Interviewer: The target is small ribosomal subunit protein uS9 from Exiguobacterium sp.

Target sequence: MADVRYYGTGRRKHSVARVHLVAGDGKVVVNGRDISEYFGHETLIMMAKSPLVLTETEGKYDVIVNVNGGGYTGQAGAIRHGVSRALLQADPEFRPSLKEKGFLTRDARMKERKKYGLKAARRAPQFSKR

Starting antibody Fv: VH: EVQLVQSGAEVKKPGESLKISCKGSGYDSSIYRIGWVRQMPGKGLEWMGMIHIPMGFIYYSEKFKVQVTISADKSISTAYLQWSSLKASDTAMYYCARLLEGRRDPTSYWGQGTLVTVSS VL: DIVMTQTPLSLSVTPGQPASISCRSSQSVVRRSSSSSLHWYLQKPGQSPQLLIYEISNRASGVPDRFSGSGSGTDFTLKISRVEAEDVGVYYCMQKVIGQATFGQGTKVEIK

A model of the two together, with the target as the first chain:
């Protein structure tokens, strides 16, 4: 019997997500509902699933999420963070890819602003790259 | 059926820019990941990189990451491979491909290739 | 980066005879928590490559049963039990891990 579970907690703003990965075929359930029913917006669904897409694992695991607090955007970010941490438990070799995209930190923009004193980290260095 | 259609052959001079395209189509299976493969004349296949079109994740092989730019236009299901300044050594056949997606979809689809010739 | 080394690089075979192509990786291509990532492609003259064998030993749709793959760890083999004229082309092993892929150098198979 190889029904292995991986676990990660994710946080974003006021949202906390508790994430389990189990062997499966890609179902994502959030607070007992399918993710597409829970969020209703494709952008949020993509944000929550993005670590699975990045690591090419969206067909290997079912994802079971309990999330609370904050608004839907914060919750999607918390899920992304929790999924990323659970994926590291499944395979440590995912770390370089997940770290490069900032999926292992709660809020890289807030941390960047605090560190450098910028009003908005995404505005200062990236206004020429948009 | 899934299809990958590439832009036509190109004849260019060194120093010129170039952008070639790979348009995907197919019912029920959006072409999500498109890889680029180079084949120099008489040589083997070389992986250049890949893009996940819906989310815009781009993966470069170390050899090519400073030589080319991979991009996509999600609204028309098209991936691009681009050079800012071509060299004679860029002369090759360039394939786009959707490689197998594991056991759930163990198929691969390849474009017809775009021949790029760079000569003085 | 993982290096994939094929031997031989060229193979001339009498029709009806077997052929064997070896592929060796510089690191294991079998992931601890995932499927094997070693595949074989055939590029026939003038054509785009086509999938032949996926995940070491599974034949792609439409591939004749005279093709078989085997191996583990770092050493892999493609066998053709009876080479036919339509099997002429260049055979590549390939591994893929998280957006990175590496092809072997290719093995050209010809009929003598």
């Amino acid at each position: 019997m190889a029904d292995v579970r991986y676990y990660g907690t994710g946080r974003r703003k006021h949202s906390v997500a508790r994430v389990h990965l189990v062997a499966g075929d890609g179902k994502v359930v959030v607070n007992g509902r399918d993710i597409s029913e829970y969020f209703g917006h494709e952008t949020l669904i993509m944000m929550a699933k993005s670590p699975l897409v990045l690591t090419e694992t969206e067909g290997k695991y079912d994802v079971i999420v309990n999330v609370n607090g904050g608004g839907y955007t914060g919750q999607a970010g918390a899920i992304r963070h929790g999924v990323s941490r659970a994926l590291l438990q499944a395979d440590p070799e995912f770390r370089p890819s997940l770290k490069e995209k900032g999926f292992l930190t709660r809020d890289a923009r807030m941390k960047e602003r605090k560190k450098y004193g910028l009003k908005a980290a995404r505005r200062a260095p990236q206004f020429s790259k948009r | 059926e899934v299809q990958l259609v590439q832009s036509g052959a190109e004849v260019k001079k060194p120093g010129e820019s170039l952008k070639i395209s790979c348009k995907g189509s197919g019912y029920d299976s959006s072409i999500y990941r498109i890889g680029w493969v180079r084949q120099m004349p008489g040589k083997g296949l070389e992986w250049m990189g890949m893009i996940h079109i819906p989310m815009g994740f781009i993966y470069y092989s170390e050899k090519f990451k400073v030589q080319v730019t991979i991009s996509a236009d999600k609204s028309i299901s098209t991936a691009y491979l681009q050079w800012s300044s071509l060299k004679a050594s860029d002369t090759a056949m360039y394939y786009c491909a959707r490689l197998l997606e594991g056991r759930r979809d163990p198929t691969s689809y390849w474009g017809q290739g775009t021949l790029v010739t760079v000569s003085s | 980066d993982i290096v994939m080394t094929q031997t031989p690089l060229s193979l001339s075979v009498t029709p009806g005879q077997p052929a064997s192509i070896s592929c060796r990786s510089s690191q294991s291509v079998v992931r601890r928590s995932s499927s094997s990532s070693l595949h074989w492609y055939l590029q026939k003259p003038g054509q785009s490559p086509q999938l032949l064998i996926y995940e070491i030993s599974n034949r792609a749709s439409g591939v004749p049963d005279r093709f078989s793959g085997s191996g583990s760890g770092t050493d892999f083999t493609l066998k053709i039990s009876r080479v036919e004229a339509e099997d002429v082309g260049v055979y590549y092993c390939m591994q893929k891990v998280i957006g990175q892929a590496t092809f072997g150098q290719g093995t050209k198979v010809e009929i003598k």

Designer: All the structures and binding effects here are computed predictions, not laboratory measurements.

Interviewer: Numbering sequentially along each chain, what does heavy-chain R33Y + light-chain R31T do?

Designer: Heavy-chain Arg33 hydrogen-bonds to the target's Val53 backbone, rests against Glu56 and forms a salt bridge with Glu58. Light-chain Arg31 pairs with target Glu93. The variant ranks lower than the start. Tyr33 keeps the hydrogen bond, but both salt bridges disappear and the antibody shifts, suggesting that these acidic residues favor positive partners.

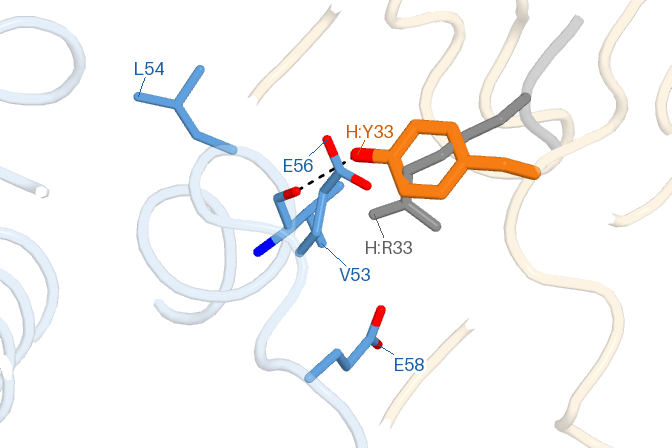
Heavy-chain R33Y, with the old side chain gray, the new one orange, and target Val53, Glu56 and Glu58 blue. Dashes in these pictures mark polar contacts in a single prediction; the text counts only contacts that most of the models share.

Interviewer: And heavy-chain R33E + light-chain S33P?

Designer: This replaces the same arginine and a serine that hydrogen-bonds to the target's Ala90 backbone. It is strongly disfavored by the calculation. No reliable bound arrangement emerges. Glutamate may repel target Glu56 and Glu58, while proline cannot donate a hydrogen bond.

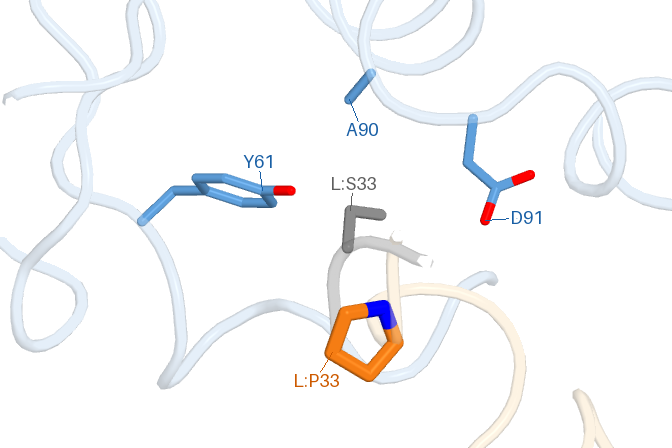
Light-chain S33P with target Tyr61, Ala90 and Asp91.

Interviewer: What about heavy-chain F57D + light-chain K96R?

Designer: Heavy-chain Phe57 nestles among target Ser50, Val53, Leu54, Lys101 and Phe103, and light-chain Lys96 pairs with target Glu56. The predicted effect is negative. Arg96 keeps that pairing and Asp57 gains one with target Lys101, but heavy-chain Tyr59 loses target Leu54. A salt bridge probably cannot replace the ring's hydrophobic packing.

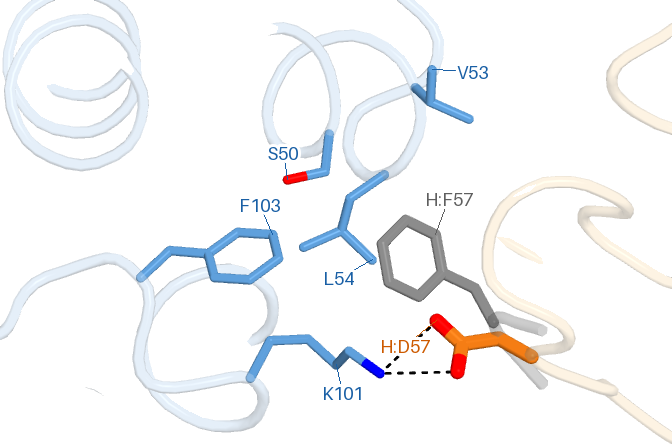
Heavy-chain F57D with target Val53, Leu54, Lys101 and Phe103.

Interviewer: How does heavy-chain Y59L + light-chain S34D fare?

Designer: Heavy-chain Tyr59 lies against target Leu54 and hydrogen-bonds to its backbone, while light-chain Ser34 grazes target Lys60. The variant is predicted to bind much worse. Asp34 gains a salt bridge to Lys60, and Leu59 still touches Leu54 but lacks the hydrogen bond. The missing hydroxyl is a plausible cause, though the mutations are not separated.

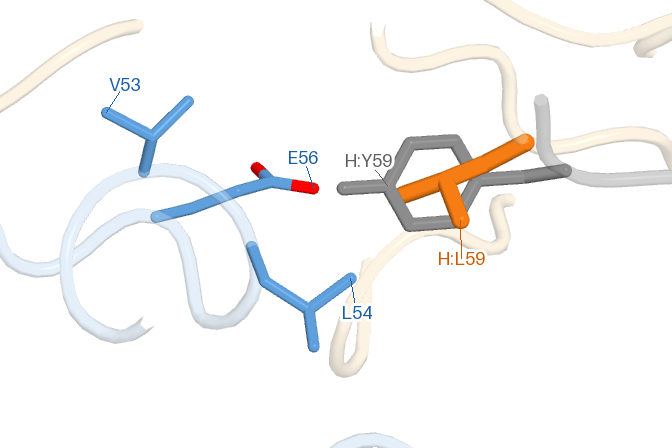
Heavy-chain Y59L with target Val53, Leu54 and Glu56.

Interviewer: And heavy-chain F57S + Y59W?

Designer: Both original rings cover the target helix around Leu54. Replacing them is predicted to destabilize the complex, so the start remains the best design so far. Ser57 makes no lasting contact, and Trp59 only brushes target Val53 and Leu54. Serine seems too small, and tryptophan does not reproduce tyrosine's hydrogen bond.

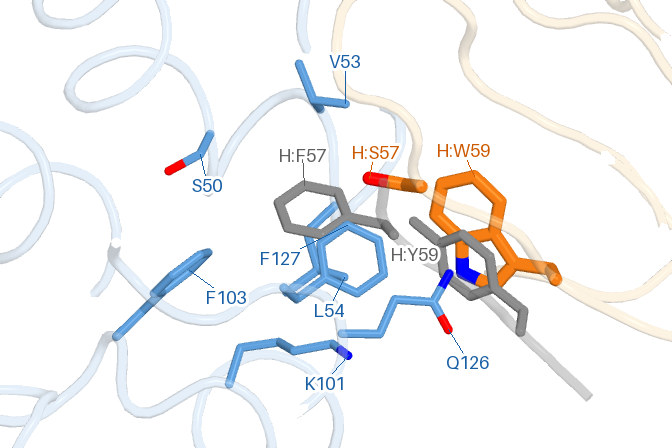
Heavy-chain F57S + Y59W with target Val53, Leu54 and Phe103.

Interviewer: What happens with heavy-chain M55Y + light-chain R32S?

Designer: Heavy-chain Met55 sits on target Met46, Ser50 and Val53, and light-chain Arg32 just reaches target Asp91. This variant ranks higher and becomes the best design so far. Tyr55 covers the same residues, while Ser32 lightly touches target Ala90 and Asp91. A rigid ring may fit the helix better, but the contacts hardly explain the gain.

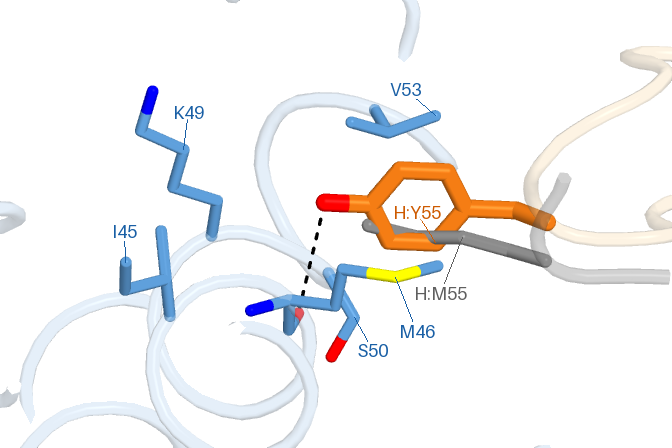
Heavy-chain M55Y with target Met46, Ser50 and Val53.

Interviewer: From there, what does heavy-chain R33N + Y55I do?

Designer: Arg33 now pairs with both target Glu56 and Glu58, and Tyr55 lies on the helix. The predicted effect is strongly negative. Asn33 only skims the target, Ile55 trades target Met46 for Leu54, and the antibody shifts, detaching heavy-chain Tyr59 from Leu54. Losing arginine's charge and reach probably contributes.

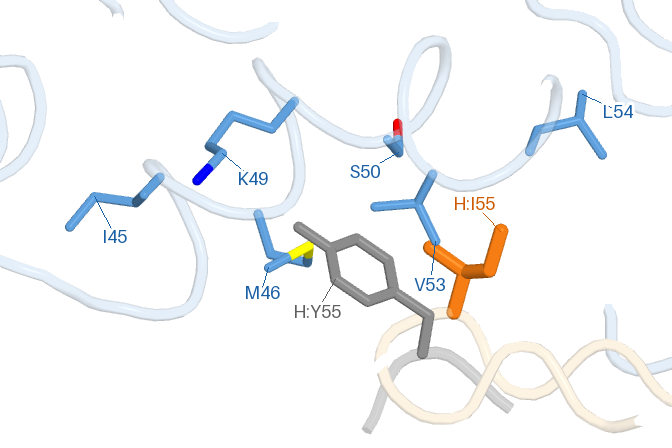
Heavy-chain Y55I with target Met46, Ser50, Val53 and Leu54.

Interviewer: And heavy-chain Y55I + R103L?

Designer: Tyr55 covers target Met46, Ser50 and Val53, while Arg103 grazes target Gly24 and Lys60. The variant ranks far lower. Ile55 keeps those helix contacts and Leu103 brushes target Gly59, but heavy-chain Arg33 loses its salt bridge to target Glu56. Branched isoleucine may fit less well than a flat ring, though the lost positive charge could also matter.

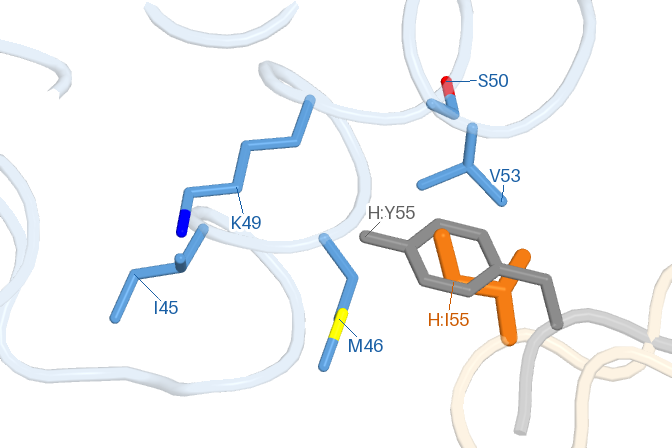
Heavy-chain Y55I with target Met46, Lys49, Ser50 and Val53.

Interviewer: What about light-chain K96N + I98Q?

Designer: Lys96 pairs with target Glu56, and Ile98 leans on target Phe94. The calculation strongly disfavors this change. Asn96 has no stable contact, Gln98 makes only glancing ones, and heavy-chain Arg33 loses its hydrogen bond to target Val53. Neutral amides apparently replace neither the charge nor the hydrophobic surface.

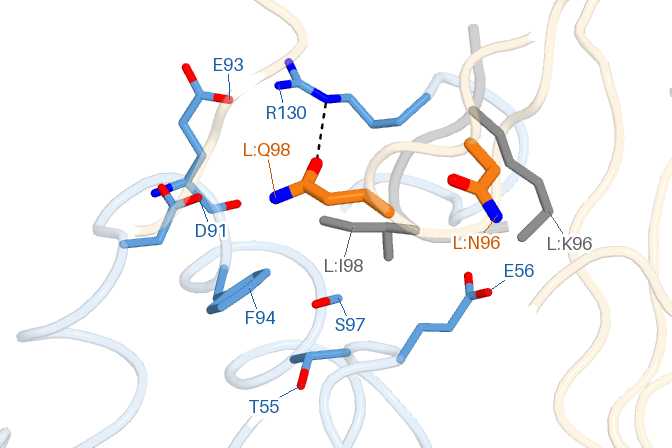
Light-chain K96N + I98Q with target Glu56 and Phe94.

Interviewer: How about heavy-chain Y55F + light-chain K96Y?

Designer: The tyrosine sits on the target helix by Met46, and the lysine pairs with target Glu56. The variant is predicted to bind worse. Phe55 keeps the packing, while Tyr96 touches and hydrogen-bonds to Glu56. Despite added light-chain contacts elsewhere, losing the charge, the hydroxyl or both seems costly.

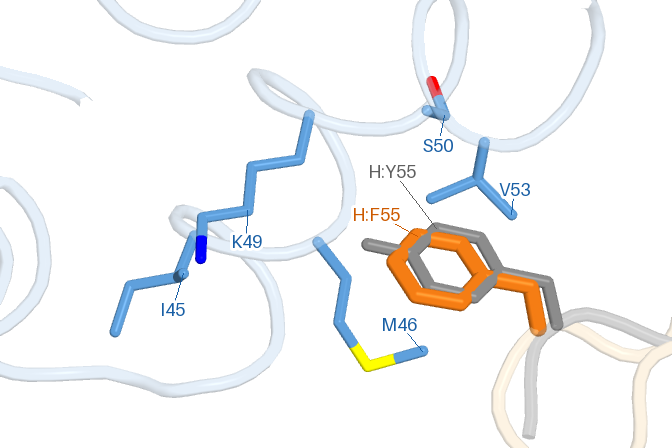
Heavy-chain Y55F with target Met46, Ser50 and Val53.

Interviewer: And heavy-chain R104T + light-chain G99A?

Designer: Heavy-chain Arg104 rests on target Gly59, and the backbone of light-chain Gly99 hydrogen-bonds to target Glu56. The pair is predicted to destabilize the complex. Both contacts become marginal, and heavy-chain Arg33 loses its salt bridge to Glu56. Alanine may disturb a backbone shape that glycine allows.

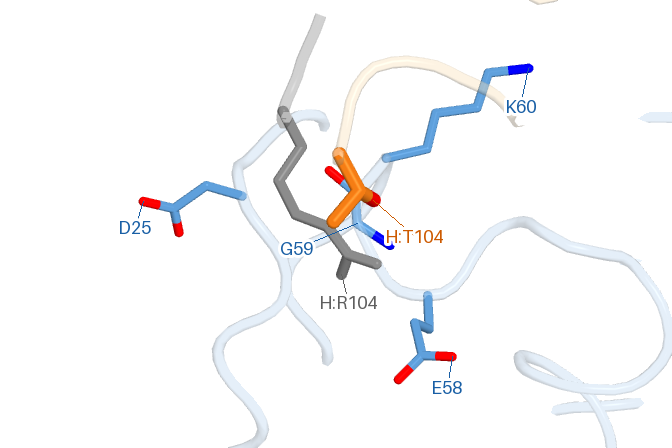
Heavy-chain R104T with target Glu58, Gly59 and Lys60.

Interviewer: What does light-chain K96R + V97W do?

Designer: Lys96 pairs with target Glu56, whereas Val97 makes no consistent contact. This variant is predicted to bind better, and both mutations carry forward. Arg96 preserves the salt bridge, and Trp97 reaches target Phe94. The added aromatic packing is the likeliest reason, although arginine may contribute.

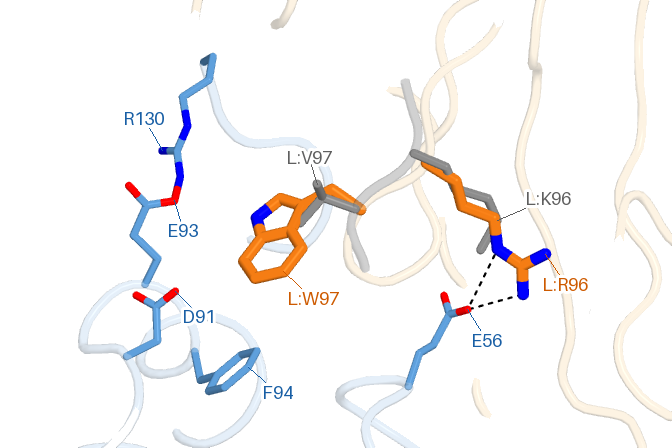
Light-chain K96R + V97W with target Glu56 and Phe94.

Interviewer: And heavy-chain R103K + light-chain I98L?

Designer: Heavy-chain Arg103 skims target Gly59, and light-chain Ile98 contacts target Phe94. The ranking is essentially unchanged, so neither mutation is kept. Lys103 remains peripheral and Leu98 adds target Thr55, while heavy-chain Tyr55 loses a hydrogen bond to the target's Met46 backbone that is present in the best design so far. Small gains and losses may cancel.

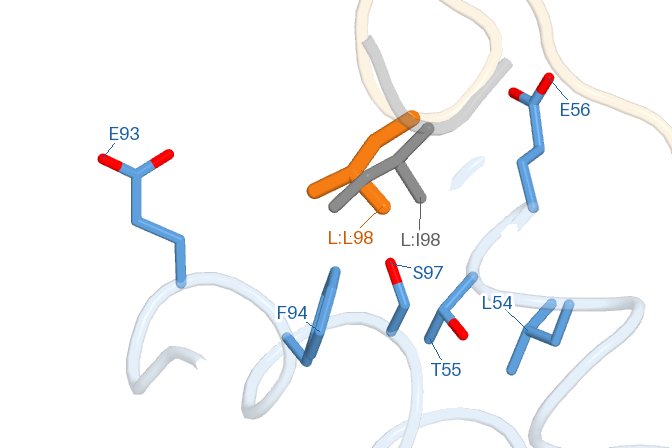
Light-chain I98L with target Thr55 and Phe94.

Interviewer: What about heavy-chain Y55M + light-chain R96K?

Designer: Heavy-chain Tyr55 supplies that hydrogen bond along with its helix packing, and light-chain Arg96 pairs with target Glu56. Restoring the starting residues is disfavored by the calculation. The packing and salt bridge survive, but the hydrogen bond goes, as does one between light-chain Ser32 and target Lys60. This suggests that Tyr55, Arg96 or both contribute even with light-chain Trp97 present.

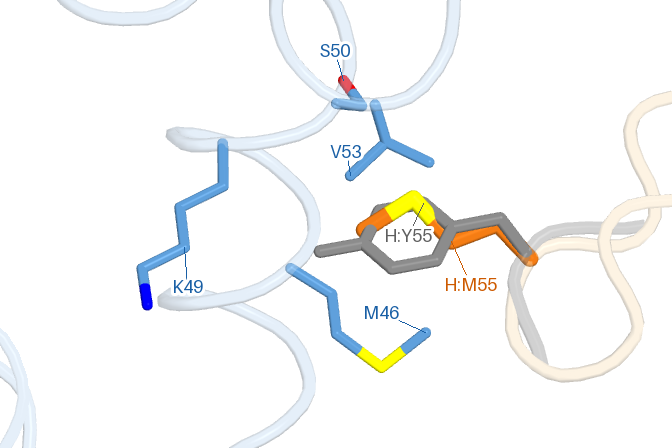
Heavy-chain Y55M with target Met46, Ser50 and Val53.

Interviewer: How does heavy-chain P54G + light-chain I98L fare?

Designer: Heavy-chain Pro54 grazes target Met46, and light-chain Ile98 lies against target Phe94. The predicted effect is about neutral, and the best design so far stays. Gly54 still grazes Met46, and Leu98 touches target Glu93 and Phe94. Leucine seems able to do isoleucine's job.

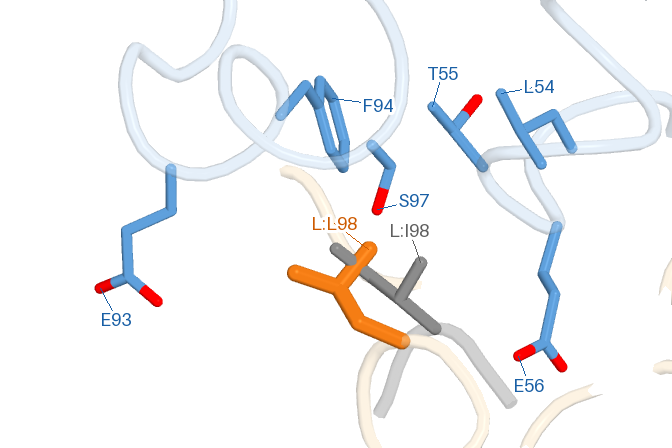
Light-chain I98L with target Glu93 and Phe94.

Interviewer: And light-chain S34G + I98L?

Designer: Ser34 lightly touches target Lys60, and Ile98 meets target Phe94. This variant ranks lower. Leu98 contacts target Thr55 and Phe94, but Gly34 disengages, and light-chain Ser32 and Ser33 lose their hydrogen bonds to target Lys60 and Asp91. Since the other I98L variants are neutral, a loop loosened by glycine is the likelier cause.

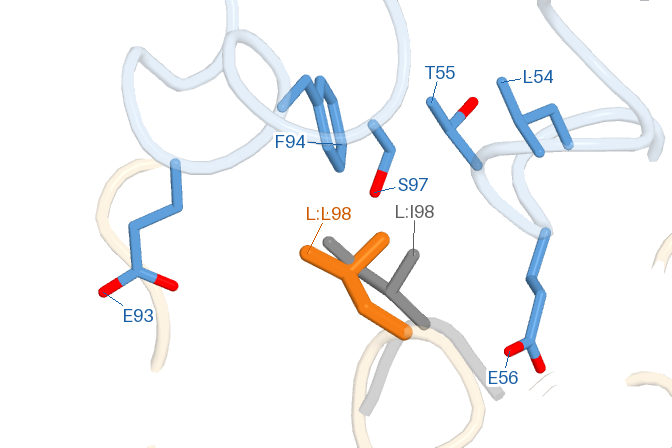
Light-chain I98L with target Thr55, Glu93 and Phe94.

Interviewer: Which design is best overall?

Designer: It carries heavy-chain M55Y with light-chain R32S + K96R + V97W. It is predicted to bind far better than the start, with a confidently modelled interface.

Final sequence: VH: EVQLVQSGAEVKKPGESLKISCKGSGYDSSIYRIGWVRQMPGKGLEWMGMIHIPYGFIYYSEKFKVQVTISADKSISTAYLQWSSLKASDTAMYYCARLLEGRRDPTSYWGQGTLVTVSS VL: DIVMTQTPLSLSVTPGQPASISCRSSQSVVRSSSSSSLHWYLQKPGQSPQLLIYEISNRASGVPDRFSGSGSGTDFTLKISRVEAEDVGVYYCMQRWIGQATFGQGTKVEIK

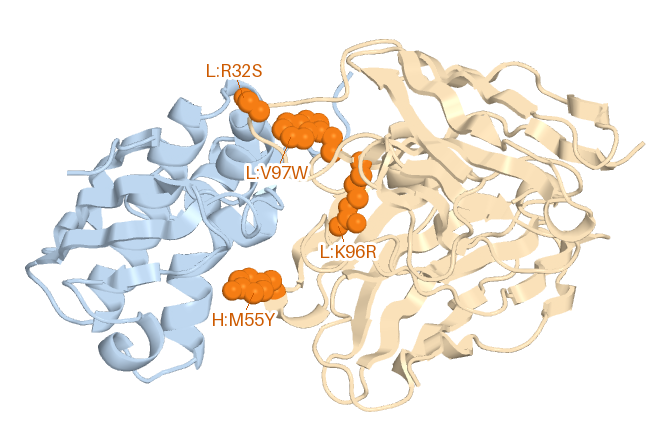
The final complex, with the target pale blue, the antibody pale orange and the side chains that differ from the start as orange spheres.

Interviewer: What does this target want from a binder?

Designer: The predictions favor positive charges facing the target's acidic loop, flanked by hydrophobic packing, though paired mutations leave each residue's share uncertain. Target Glu58 and Glu56 suit long, positive side chains, here heavy-chain Arg33 and light-chain Arg96, with light-chain Gly99 adding a backbone hydrogen bond.

Along the target helix from Met46 to Leu54, they favor heavy-chain aromatics: Phe57 for broad packing, and Tyr55 and Tyr59 for packing plus hydrogen bonds to the backbone. Target Phe94 suits light-chain Trp97 beside isoleucine or leucine at 98, while light-chain Ser32 and Ser33 hydrogen-bond to target Lys60 and Asp91.

The predictions argue against neutral or acidic residues at heavy-chain 33, neutral ones at light-chain 96, small or polar replacements for heavy-chain Phe57, and giving up either tyrosine. They also suggest caution about removing glycine at light-chain 99 or introducing it at light-chain 34. In these variants, a new salt bridge does not make up for lost aromatic packing or a lost backbone hydrogen bond.